Interviewer: What chemical problem does this site on a MerR family transcriptional regulator from Actinomycetota pose?

Designer: It combines arginine-rich helical surface with a glycine-rich loop. A binder has to accommodate positive charge, exposed backbone and a few hydrophobic side chains, all close together.

Interviewer: The target sequence is: MSRKDDARTFLISVAAELAGMHAQTLRTYDRLGLVSPQRTSGGGRRYSQHDVDLLREVQRLSQDEGVNLAGIKRIIELTNQVEALQARVAELSAEVEQLRKPSTALVLWQPGARRAR

The starting design, a 93-residue minibinder, is: SKKEQKKLKKEAKVYIKEIKGLVKRARKILAKYPDAAPEVEKVIKKLNTVSREADKLIEANALTKKFQAKLVDAVDVAEEQLDKILAAAKARQ

What kind of evidence are we discussing?

Designer: Every structure and every change in binding is predicted, not measured. Each mutation goes into the best design so far, the template, and is compared with it.

Interviewer: Does E18Y make this a better binder?

Designer: No, a worse one, by prediction. Glu18, on the binder's first helix, forms a salt bridge with target Arg27. Tyrosine has no charge to offer that arginine, which may be why the variant has no reliable bound pose.

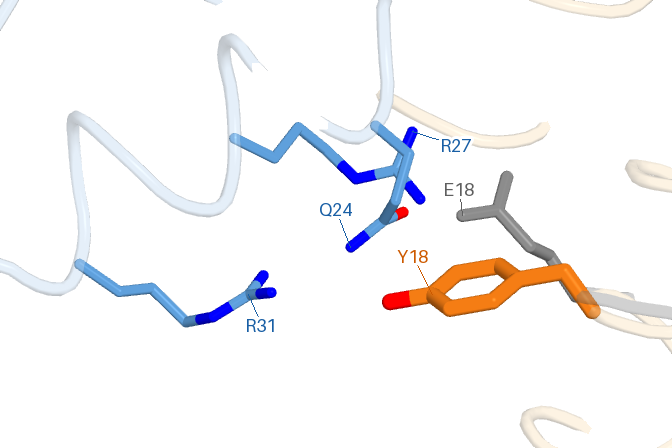
E18Y laid onto the template's pose near target Gln24, Arg27 and Arg31, with the old side chain gray, the new one orange and target residues blue. Only one of the repeated predictions is pictured each time, with dashes for its possible hydrogen bonds; some don't hold up in repeat predictions, and the text doesn't count them.

Interviewer: Is D76W favourable or unfavourable for binding?

Designer: Unfavourable, as modelled. Asp76, on the binder's third helix, rests against target Ile12 and Arg45, forming a salt bridge with that arginine and a hydrogen bond to its backbone. The variant cannot be placed with confidence; a large neutral ring probably suits neither the space nor the charge.

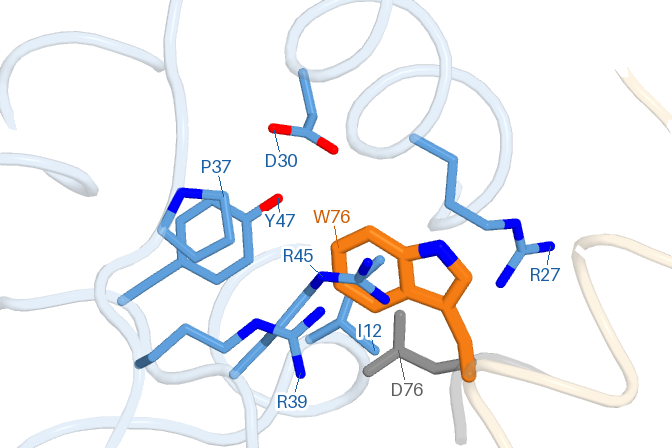
D76W among target residues including Ile12, Arg27, Arg39 and Arg45.

Interviewer: Is the E79R design a stronger binder than the template, or a weaker one?

Designer: A weaker one, the prediction says. Glu79, on the binder's third helix, pairs with target Arg27, Arg31 and Arg45. Reversing its charge leaves the pose uncertain, presumably because that cluster repels another arginine.

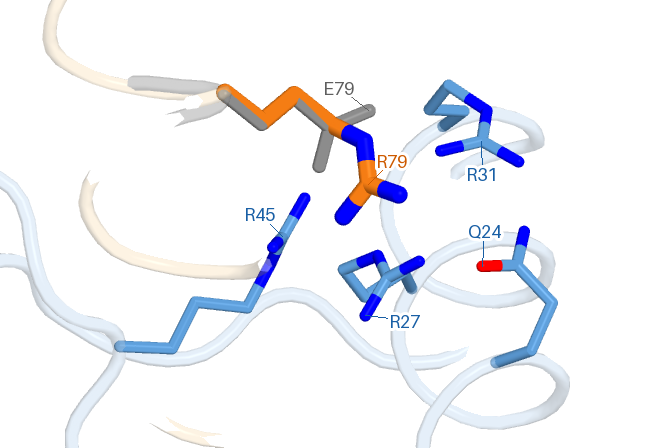
E79R overlaid on the template's pose, with target Arg27, Arg31 and Arg45.

Interviewer: Should V77T be avoided?

Designer: Yes, predicted binding drops. Val77, on the binder's third helix, only grazes target Gly42 and Gly44. Threonine is similar in shape but swaps a methyl for a hydroxyl, and no dependable pose emerges. Such light contacts don't explain the loss, though added polarity could contribute.

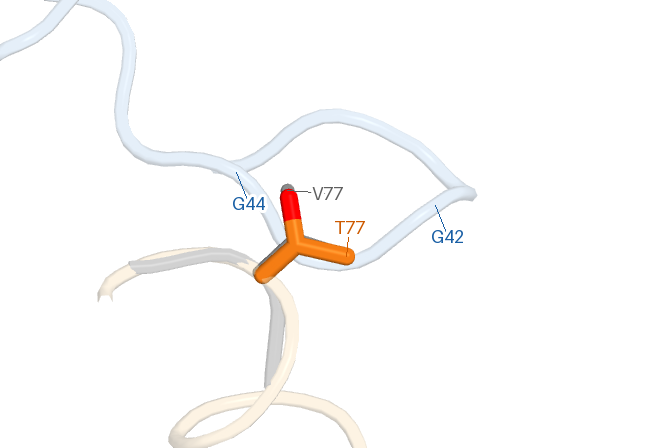
V77T superimposed on the template's pose beside target Gly42 and Gly44.

Interviewer: Does the Y15L design bind less or more avidly than the template?

Designer: Less avidly, as computed. Tyr15, on the binder's first helix, just brushes target His22, and the leucine variant has no clear placement. The aromatic ring may supply useful reach or support the binder's fold, but the contacts don't settle it.

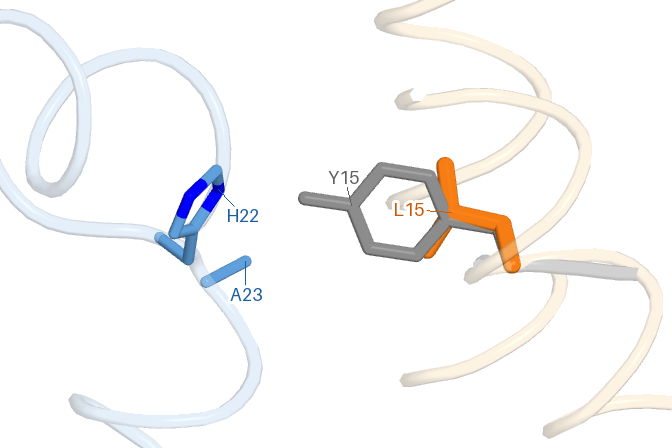
Y15L laid onto the template's pose near target His22 and Ala23.

Interviewer: Does D73S improve the binder?

Designer: No, it is predicted to make it worse. Asp73, on the binder's third helix, lies against target Leu11 and hydrogen-bonds to target Ser13. With serine the pose is unresolved. Serine can hydrogen-bond too, but is shorter and uncharged, so it probably cannot stand in for the carboxylate.

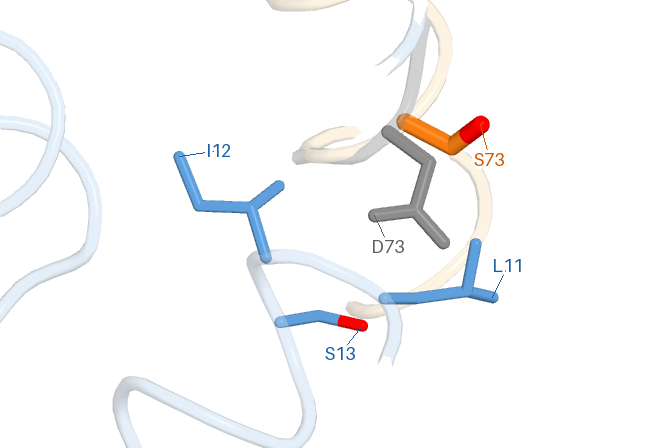
D73S overlaid on the template's pose, with target Leu11, Ile12 and Ser13.

Interviewer: Is D76L favourable or unfavourable?

Designer: Unfavourable for predicted binding. Leucine branches much like the binder's Asp76, but its side chain can form neither the salt bridge nor the backbone hydrogen bond with target Arg45. No trustworthy pose results, suggesting that shape alone is not enough here.

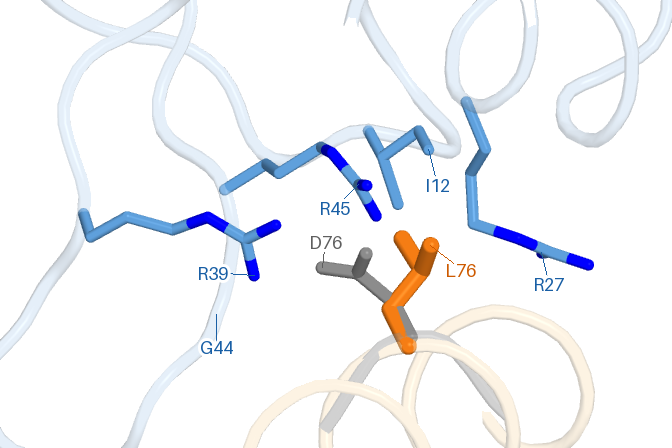
D76L set onto the template's pose near target Ile12, Arg39 and Arg45.

Interviewer: Which describes the V77H design, a stronger binder or a weaker one?

Designer: A weaker one in the prediction, with no settled pose. Histidine puts a larger, polar ring where the binder's Val77 skims target Gly42 and Gly44. Taken with threonine, it hints that this position prefers a nonpolar side chain.

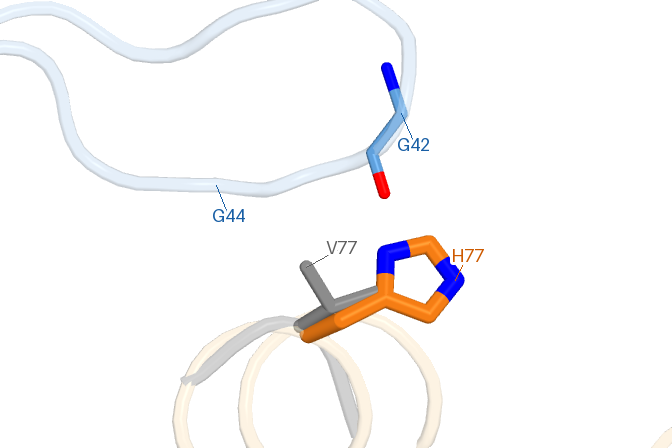
V77H laid onto the template's pose beside target Gly42 and Gly44.

Interviewer: Should D76E be avoided?

Designer: Yes, modelled binding falls. Glutamate keeps the charge of the binder's Asp76, yet the variant cannot be positioned reliably. Its extra methylene probably displaces the carboxylate from its fit with target Arg45. With tryptophan and leucine also losing, both length and charge seem to matter.

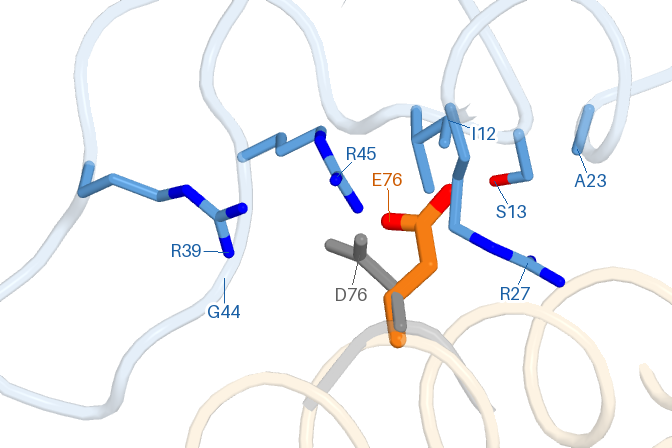
D76E overlaid on the template's pose among target residues including Ile12, Arg27 and Arg45.

Interviewer: Does the A69N design bind less or more avidly?

Designer: More avidly, by prediction. Ala69, on the binder's third helix, hardly reaches target Ser13, whereas asparagine sits against it. The longer polar side chain plausibly fills a gap beside the serine, though no new hydrogen bond appears. This design becomes the template.

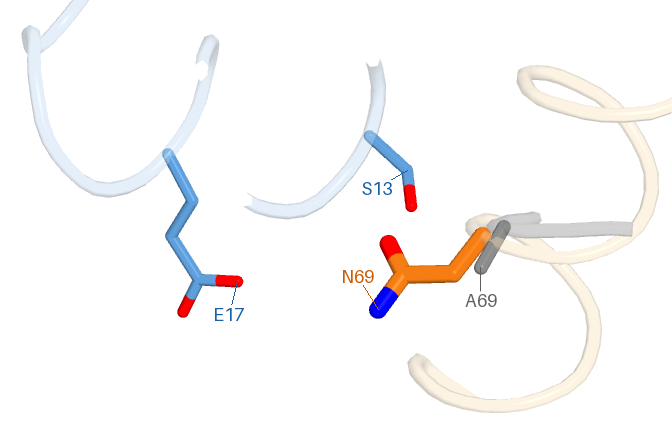
A69N with target Ser13 and Glu17.

Interviewer: Does D73K make a better binder?

Designer: No, a far worse one, as computed. In this template, binder Asp73 touches target Leu11 and hydrogen-bonds to both the side chain and backbone of target Ser13. Lysine's charged amine cannot accept hydrogen bonds and would approach an already positive surface, which may explain why no convincing pose remains.

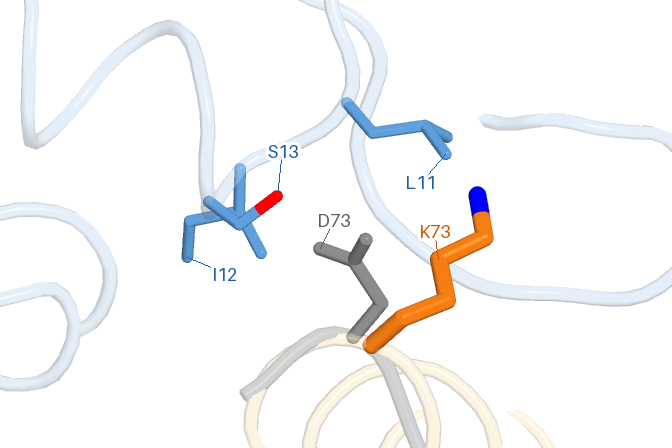
D73K superimposed on the template's pose near target Leu11, Ile12 and Ser13.

Interviewer: Is E80I favourable or unfavourable for binding?

Designer: Strongly favourable, the prediction says. Glu80, on the binder's third helix, lies against target Arg39 and Gly43 and forms a salt bridge with that arginine. Isoleucine gives up the bridge and nestles against target Arg39 and Arg45, while binder Glu79 gains packing against target Arg31.

Arginine has a hydrocarbon stem as well as a charged tip, and covering such surface may be worth more here than an ion pair. The template now carries A69N+E80I.

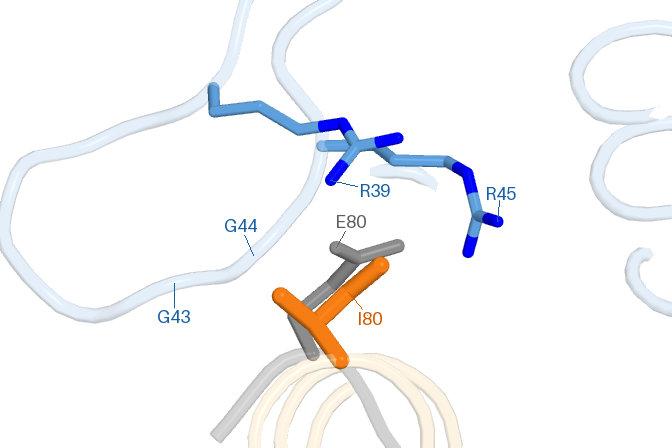
E80I with target Arg39, Gly43, Gly44 and Arg45.

Interviewer: Is the K65E design stronger or weaker than that template?

Designer: Much weaker in predicted binding, and its pose is uncertain. Lys65, on the binder's third helix, makes only glancing contact with target Glu17. That contact alone doesn't explain so large a loss, but charges act at a distance, and the glutamates may repel each other.

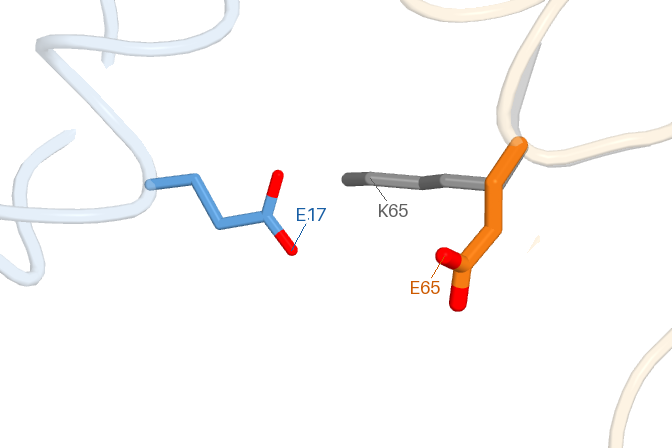
K65E laid onto the template's pose near target Glu17.

Interviewer: Should V72Q be avoided?

Designer: Yes, computed binding drops sharply. Val72, on the binder's third helix, presses against target Ser13, and the glutamine variant finds no reliable placement. A compact side chain probably lets the helix lie close, where a longer, polar one may get in the way.

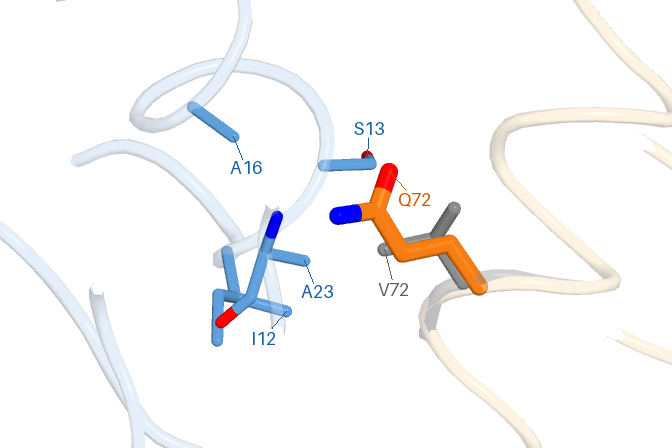
V72Q overlaid on the template's pose, with target Ile12, Ser13, Ala16 and Ala23.

Interviewer: Does the I80N design bind less or more avidly?

Designer: Far less avidly, as modelled. The binder's Ile80 contacts target Arg39 and Arg45; asparagine instead meets target Arg39 and Gly43, as glutamate does, but without the salt bridge.

Contacts also shift elsewhere. Binder Asn69 moves from target Ser13 to Leu11, binder Asp73 trades its hydrogen bonds with target Ser13 for a salt bridge with target Arg46, and binder Val75 meets target Arg27. Isoleucine may therefore help seat the whole helix, and it stays.

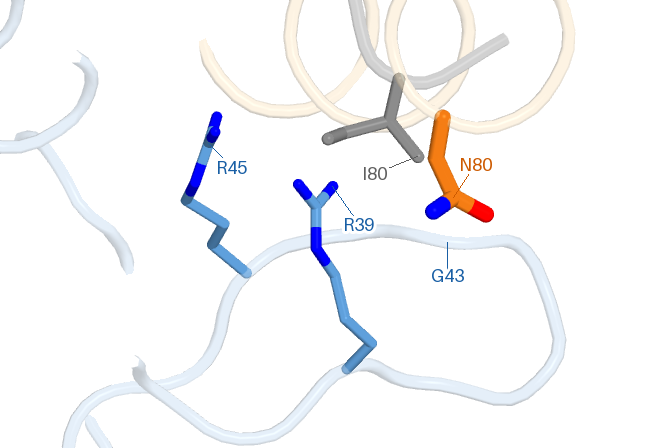
I80N with target Arg39, Gly43 and Arg45.

Interviewer: Does K84L make this a better binder?

Designer: Yes, it is predicted to. Lys84, on the binder's third helix, hydrogen-bonds to the backbone of target Ser41 in the starting design, but has no lasting contact in the current template. Leucine settles against that serine, and binder Gln81 gains a hydrogen bond to its backbone.

Better packing on the loop probably helps, as may removing a positive charge. The template becomes A69N+E80I+K84L.

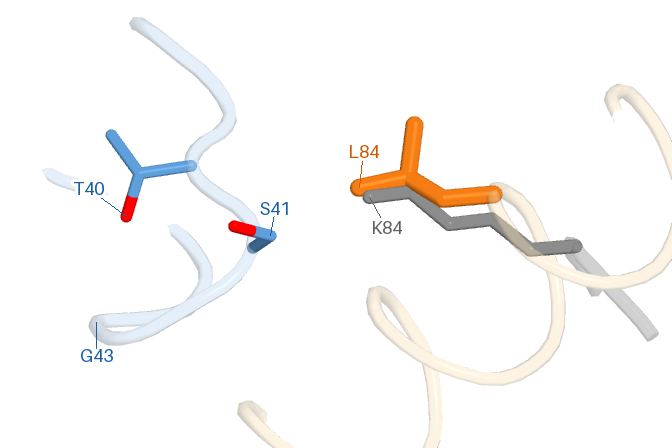
K84L with target Thr40, Ser41 and Gly43.

Interviewer: Is D73F favourable or unfavourable?

Designer: Strongly unfavourable in the prediction, with no dependable pose. Phenylalanine could in principle suit target Leu11, but cannot replace the hydrogen bonds between binder Asp73 and target Ser13. Alongside serine and lysine, it points to a need for the carboxylate.

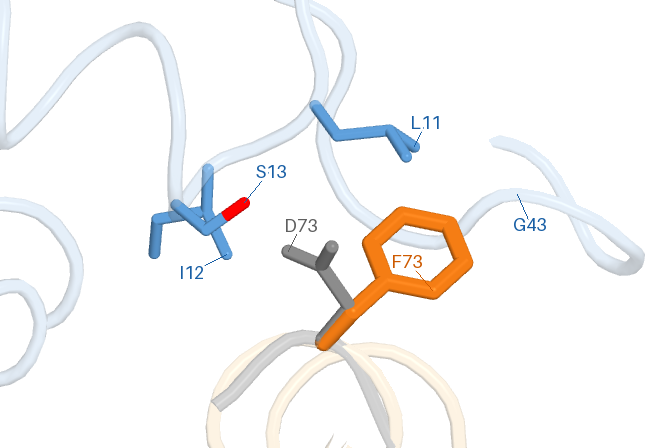
D73F set onto the template's pose near target Leu11, Ile12, Ser13 and Gly43.

Interviewer: Is the V77I design a stronger binder or a weaker one?

Designer: Neither; it is expected to bind about equally. Binder Val77 now rests on target Gly43, and isoleucine does the same. Unlike threonine and histidine in the starting design, it keeps the position nonpolar, which may be why it is tolerated. The template keeps valine.

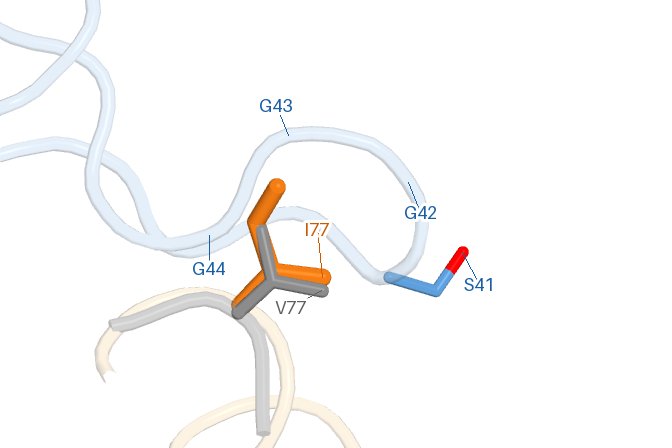
V77I with target Ser41, Gly42, Gly43 and Gly44.

Interviewer: Which design is best overall?

Designer: A69N+E80I+K84L, which has a confidently modelled interface and is predicted to bind far better than the start. Its sequence is: SKKEQKKLKKEAKVYIKEIKGLVKRARKILAKYPDAAPEVEKVIKKLNTVSREADKLIEANALTKKFQNKLVDAVDVAEIQLDLILAAAKARQ

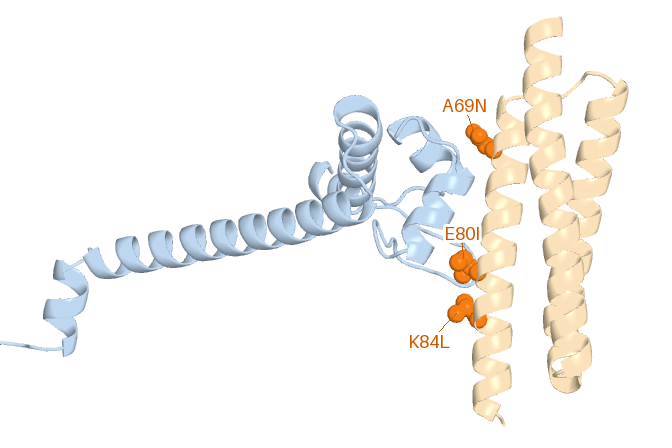
The whole final complex, with the target pale blue, the binder pale orange and the side chains changed by A69N+E80I+K84L as orange spheres.

Interviewer: What does this target want from a binder?

Designer: The predictions favour an interface carried mainly by the binder's third helix, with precisely placed acids. Binder Asp73 hydrogen-bonds to target Ser13, binder Asp76 fits target Arg45, and binder Glu18, Glu79 and Asp83 pair with the target's arginines.

Along the target's glycine-rich loop, they favour aliphatic side chains on the binder: valine or isoleucine at 77, isoleucine at 80 and leucine at 84, with Gln81 bonding to the loop's backbone. Binder Asn69 and compact Val72 suit target Ser13, and binder Tyr15, which ends up against target Gln24, is worth keeping.

They disfavour removing or reversing the binder's negative charge at 18, 73, 76 or 79, lengthening its Asp76 even to glutamate, placing an acid at 65, and putting polar side chains at 72, 77 or 80.